# Reading an antibody interface on a yeast glutaredoxin

The target is a glutaredoxin domain-containing protein from Saccharomycetaceae, possibly one domain of a longer protein: MVSQETINHVKDLINEKDVFVASKSYCPYSKAALNTLFTELNVPTSKALVLQVNQLPEGSDIQDALLELTGQRTVPNIYIKGKHIGGNDDLQILKQSGKLEKLLEGILE

The starting binder is an antibody Fv: VH: EVQLVESGGGLVQPGGSLRLSCAASEFTLSYYWMSWVRQAPGKGLEWVSVIEDDGSTEYADSVKGRFTISRDSSKNTLYLQMNSLRAEDTAVYYCARHTGSLAFAYWGQGTLVTVSS VL: DIQMTQPPSPLFASVGDRVTITCRASQSIQNFLAWYQQKPGKAPKLLIYKASILHSGVPSRFSGSGSETEFTLTISSLQPDDFATYYCQQYKGSISTFGQGTKVEIK

The site combines the target's helical residues P28, Y29, N88, D89 and D90 with loop residues K24, Y26, G71, T74, V75, P76 and G87. Binder residues carry HC or LC, for heavy or light chain, and residues without a prefix are the target's. Numbering runs sequentially along each chain. Nothing here is measured: every structure and every effect on binding comes from a model.

## 1. LC F32→W

Q: In CDR-L1, LC F32 rests against the target's G71. What does a larger ring, LC F32→W, do?

A: Predicted binding is far weaker, and the model cannot place the antibody reliably. Tryptophan may be too bulky beside this loop. The starting design remains the running best.

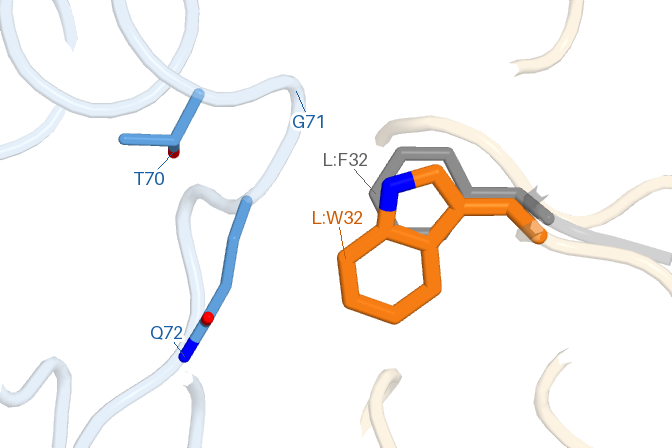
LC F32→W beside target T70, G71 and Q72, with the old side chain gray, the new one orange and the target's residues blue. Dashes in these pictures mark polar contacts in a single prediction; only those that persist from model to model count as bonds in the text.

## 2. HC Y31→F, G100→E, A105→E

Q: HC Y31, in CDR-H1, lies against Y26 and P28. In CDR-H3, HC G100 hydrogen-bonds to T74 through its backbone, while HC A105 has no lasting contact. What follows from HC Y31→F, G100→E and A105→E?

A: The mutant ranks far higher and becomes the running best, carrying all three edits forward. HC F31 keeps the tyrosine's partners, and HC E105 only grazes Y29. HC E100 gives up T74 but lies along Y29, G87 and N88 and hydrogen-bonds to the backbone of N88 and D89. Backbone NH groups suit a carboxylate, which may offset the nearby negative charge of D89.

Meanwhile HC W33 loses contact with T74, LC F32 slips away from G71, and HC S101 loses its hydrogen bond to D89. HC E100 is a plausible source of the gain, but the edits arrive together.

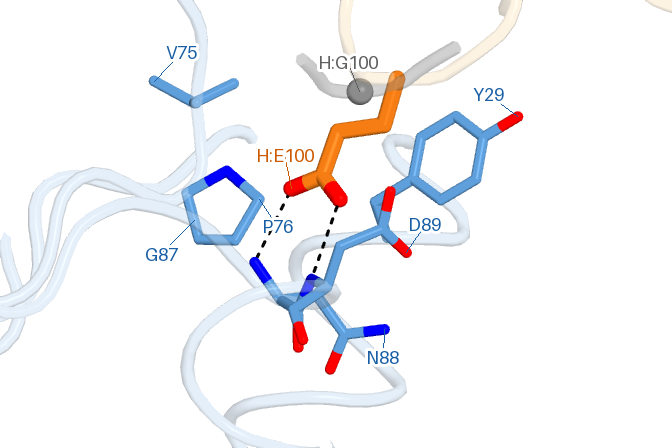
HC G100→E among target Y29, G87, N88 and D89.

## 3. HC Y32→N, D53→N, L102→T

Q: HC Y32 sits against P28 and Y29, and HC L102 against T74. HC D53, in CDR-H2, forms a salt bridge with K24 and both touches and hydrogen-bonds to Y26. How do HC Y32→N, D53→N and L102→T fare?

A: By the model, this mutant is much less likely to bind, and its pose is uncertain. A ring, a charge and some hydrophobic surface vanish at once, and any of these losses could matter.

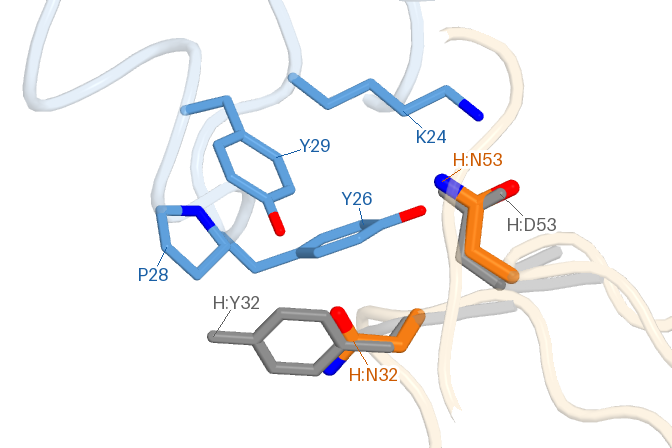
HC D53→N and Y32→N laid onto the earlier design's pose, near target K24, Y26, P28 and Y29.

## 4. HC E100→K, L102→S; LC Y49→H

Q: HC E100 holds the backbone of N88 and D89, HC L102 meets T74, and the framework residue LC Y49 brushes D89. What comes of HC E100→K, HC L102→S and LC Y49→H?

A: It ranks far lower, with no dependable pose. Lysine could in principle pair with D89, but it cannot accept hydrogen bonds from the backbone as glutamate does. The other edits may share the blame.

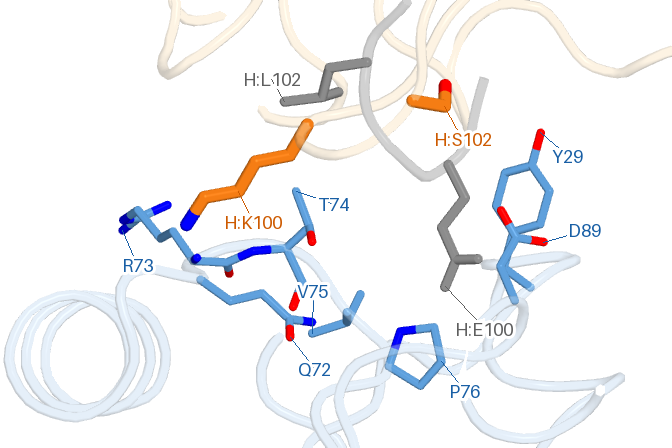
HC E100→K and L102→S laid onto the earlier design's pose, near target Y29, T74 and D89.

## 5. HC Y32→H, D53→R, R97→P

Q: HC Y32 covers P28 and Y29, HC D53 pairs with K24, and HC R97 now only skims Y29. What about HC Y32→H, D53→R and R97→P?

A: Predicted binding is much weaker, and no clear arrangement emerges. Arginine would face K24 with a like charge, and proline could distort the base of CDR-H3, though neither is tested alone.

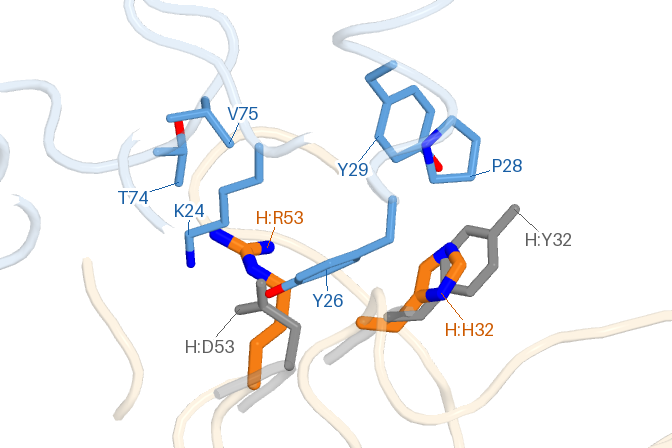
HC D53→R and Y32→H laid onto the earlier design's pose, near target K24, Y26, P28 and Y29.

## 6. HC T99→N

Q: HC T99, in CDR-H3, makes glancing contact with Y29. Does HC T99→N matter?

A: Predicted binding is stronger, and this mutant becomes the running best. The asparagine touches Y29 just as lightly, but LC Y49 gains a hydrogen bond to D89. The effect may be indirect, through a small change in how the loop sits.

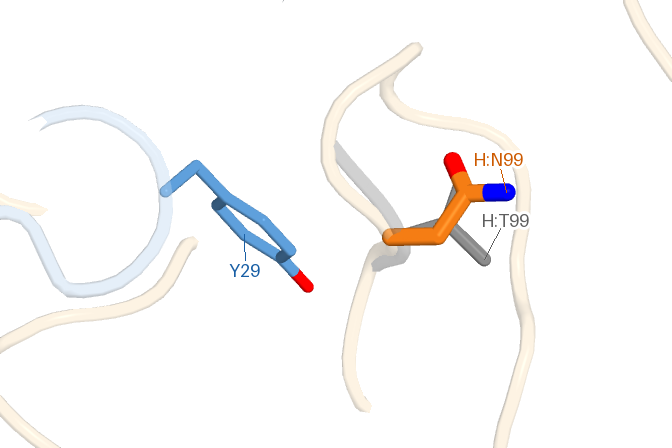
HC T99→N beside target Y29.

## 7. HC E100→S, S101→Y; LC F32→I

Q: HC E100 now bonds to Y29 through its own backbone, besides holding N88 and D89. HC S101 brushes D89, and LC F32 brushes G71. Where do HC E100→S, HC S101→Y and LC F32→I lead?

A: The mutant ranks far below the running best, and its placement is unreliable. Serine is probably too short to replace the glutamate, and the new tyrosine may crowd the interface.

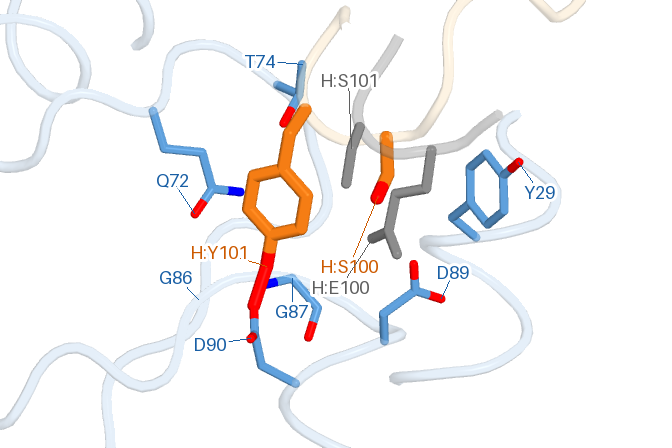
HC E100→S and S101→Y near target Y29, G87, D89 and D90.

## 8. HC F31→M

Q: HC F31 leans on Y26 and P28. What happens with HC F31→M, which is flexible but still hydrophobic?

A: Predicted binding is weaker. Methionine keeps P28 but loses Y26. A flat ring, whether phenylalanine or the original tyrosine, seems better shaped to span both.

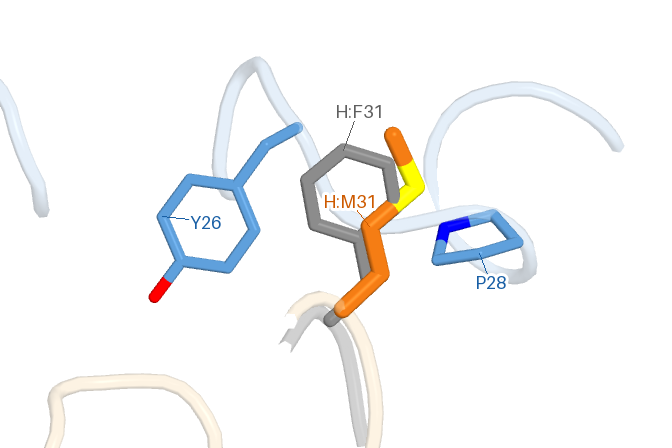
HC F31→M beside target Y26 and P28.

## 9. HC D53→E

Q: HC D53 engages K24 and Y26. HC D53→E keeps the charge and adds one methylene, so how does it compare?

A: It ranks much lower. Glutamate preserves the salt bridge to K24 and the hydrogen bond and contact with Y26, while LC Y49 loses its bond to D89. The longer side chain may nudge the whole antibody, but the contacts do not fully explain so large a drop.

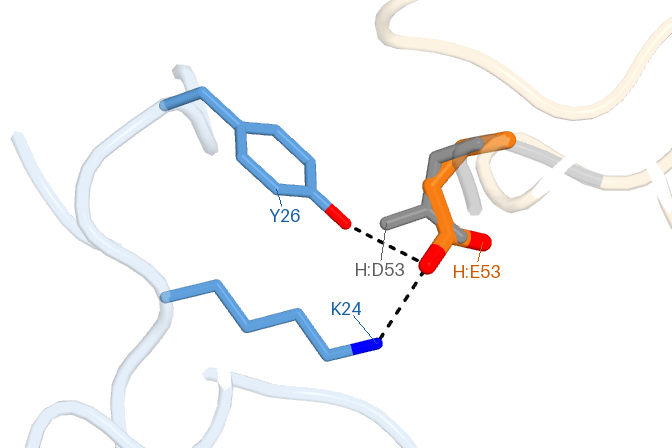
HC D53→E beside target K24 and Y26.

## 10. HC F31→Y, D53→M, E100→D

Q: HC F31 spans Y26 and P28, HC D53 pairs with K24, and HC E100 reaches N88 and D89. What is the effect of HC F31→Y, D53→M and E100→D?

A: The model finds binding far less likely and settles on no trustworthy pose. Tyrosine fits HC position 31 in the starting design, so suspicion falls mainly on the lost salt bridge and the shortened acid.

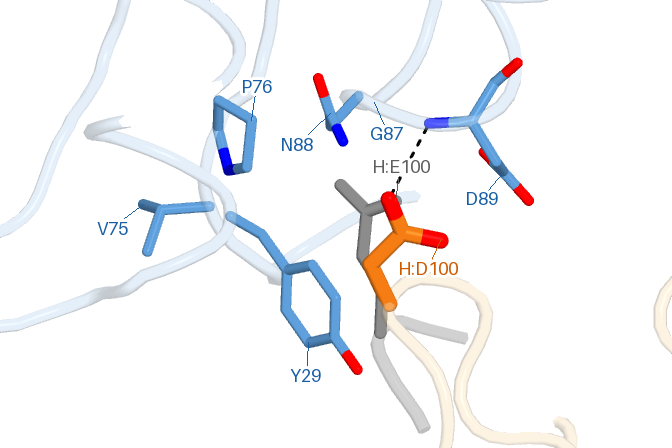
HC E100→D among target Y29, G87, N88 and D89.

## 11. LC F32→E

Q: LC F32 has only a faint contact with G71. What does an acid, LC F32→E, do here?

A: Predicted binding is about the same, and the running best stands. The glutamate has no stable partner on the target, which suggests the ring contributes little in this pose.

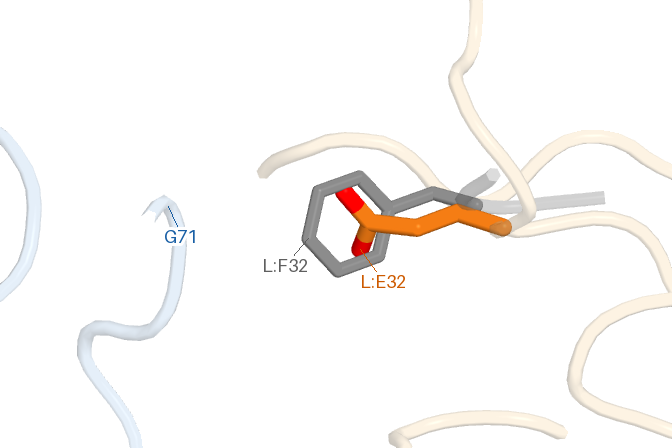
LC F32→E near target G71.

## 12. HC D53→E, N99→F, E100→M

Q: HC D53 meets K24 and Y26, HC N99 grazes Y29, and HC E100 bonds to the backbone of N88 and D89. How do HC D53→E, N99→F and E100→M turn out?

A: This mutant ranks far lower, without a convincing pose. HC D53→E is already costly alone. Methionine offers glutamate's reach without its carboxylate, which may add to the damage.

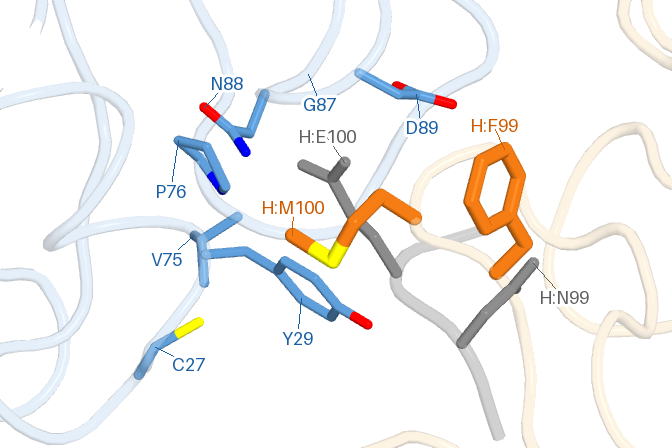
HC E100→M and N99→F near target Y29, G87, N88 and D89.

## 13. HC F31→Y, E100→Y; LC Y49→Q

Q: HC F31 contacts Y26 and P28, HC E100 lies along Y29, G87 and N88, and LC Y49 hydrogen-bonds to D89. What results from HC F31→Y, HC E100→Y and LC Y49→Q?

A: Predicted binding is far weaker, and the pose is in doubt. A ring may fit poorly in the glutamate's niche, and glutamine may fall short of D89. These effects cannot be separated.

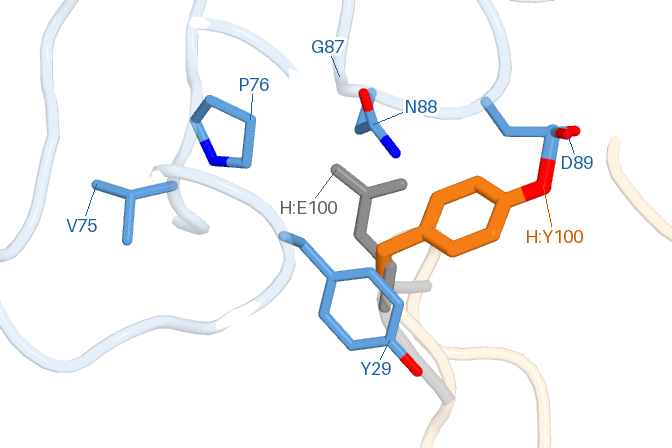
HC E100→Y among target Y29, G87, N88 and D89.

## 14. HC E100→D

Q: HC E100 touches Y29, G87 and N88, with hydrogen bonds to Y29 and to the backbone of N88 and D89. What does HC E100→D do by itself?

A: By the model, the mutant is much less likely to bind. Aspartate touches Y29 and D89 and still bonds to the D89 backbone. It loses G87, N88 and the hydrogen bond to Y29, yet stays near D89's like charge. The shorter acid apparently pays the electrostatic cost with less in return.

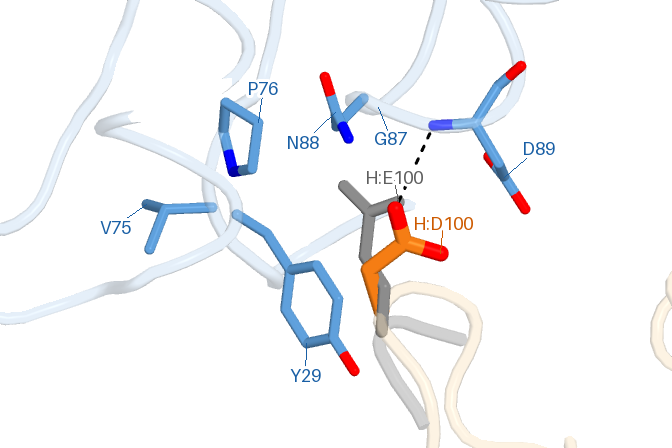
HC E100→D alone, near target Y29, G87, N88 and D89.

## 15. HC F31→L, Y32→R, E100→D

Q: HC F31 and HC Y32 together cover Y26, P28 and Y29, while HC E100 reaches N88 and D89. How do HC F31→L, Y32→R and E100→D compare with the running best?

A: They rank far lower, and the model cannot dock the antibody with assurance. The aspartate alone causes a large drop, so the cost of removing both rings stays unknown.

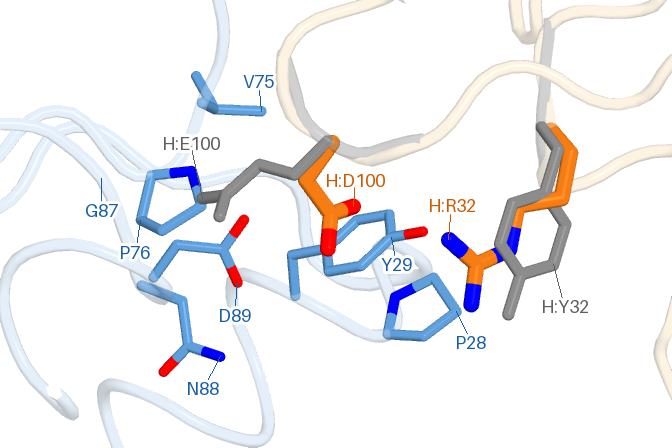
HC E100→D and Y32→R laid onto the earlier design's pose, near target P28, Y29, N88 and D89.

## 16. LC F32→Q

Q: LC F32 still just skims G71. What about a neutral polar side chain, LC F32→Q?

A: The ranking is essentially unchanged, and the edit is not kept. Like glutamate, glutamine makes no lasting contact. The position seems to tolerate flexible polar residues here, whereas tryptophan is tried only in the starting design, where this position sits more firmly against G71.

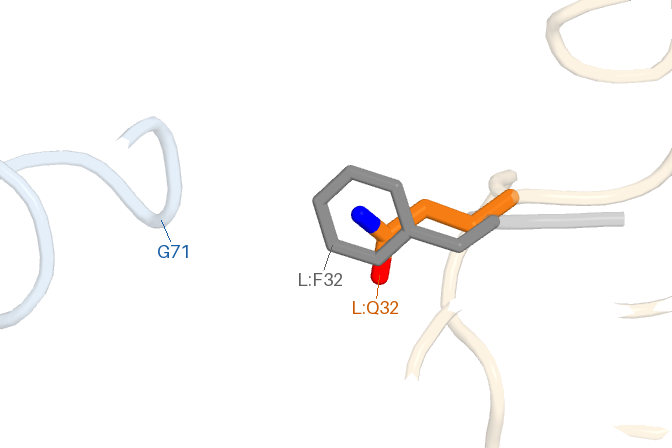
LC F32→Q near target G71.

## 17. HC D54→V, N99→I, E100→S

Q: HC D54, in CDR-H2, lightly touches Y26, HC N99 lightly touches Y29, and HC E100 holds N88 and D89. What do HC D54→V, N99→I and E100→S bring?

A: Predicted binding is much weaker, with no well-defined pose. Losing the glutamate is a likely cause, although the two branched side chains could also disturb their loops.

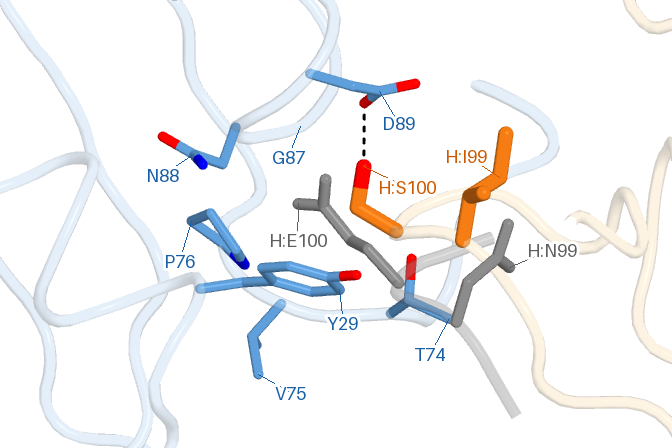
HC E100→S and N99→I near target Y29, G87, N88 and D89.

## What this target wants from a binder

The overall best is mutant 6, carrying HC Y31→F, T99→N, G100→E and A105→E. It ranks far higher than the start, and its predicted interface is confident.

Its sequence is: VH: EVQLVESGGGLVQPGGSLRLSCAASEFTLSFYWMSWVRQAPGKGLEWVSVIEDDGSTEYADSVKGRFTISRDSSKNTLYLQMNSLRAEDTAVYYCARHNESLAFEYWGQGTLVTVSS VL: DIQMTQPPSPLFASVGDRVTITCRASQSIQNFLAWYQQKPGKAPKLLIYKASILHSGVPSRFSGSGSETEFTLTISSLQPDDFATYYCQQYKGSISTFGQGTKVEIK

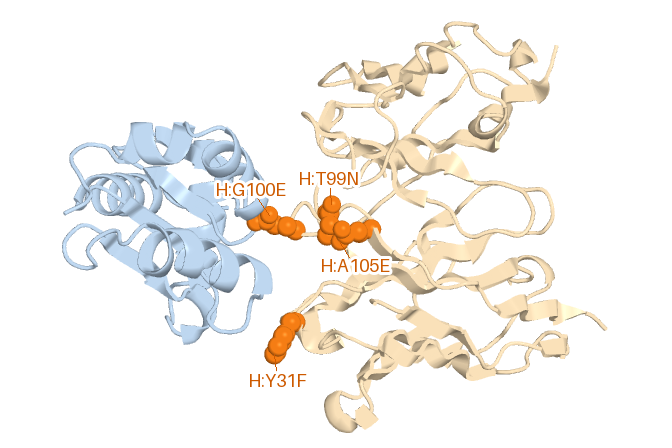
The final complex, with the target pale blue, the binder pale orange and side chains that differ from the start as orange spheres.

The predictions favor glutamate at HC 100, long enough to lie along Y29, G87 and N88 and to bond to the backbone of N88 and D89. They favor aspartate at HC 53, facing K24 and Y26, and an aromatic ring at HC 31 across Y26 and P28. Asparagine is preferred to threonine at HC 99, probably for indirect reasons.

The modelled interface also uses HC Y32 against P28 and Y29, HC L102 against T74, LC Y49 hydrogen-bonded to D89 and LC K50 in a salt bridge with D90. None of these is tested by a single edit. LC 32 accepts glutamate or glutamine without gain.

The predictions argue against methionine at HC 31, against tryptophan at LC 32 in the starting design, and above all against changing the length of the acids at HC 53 and HC 100. On this surface, keeping the charge is not enough, and reach appears to matter as well.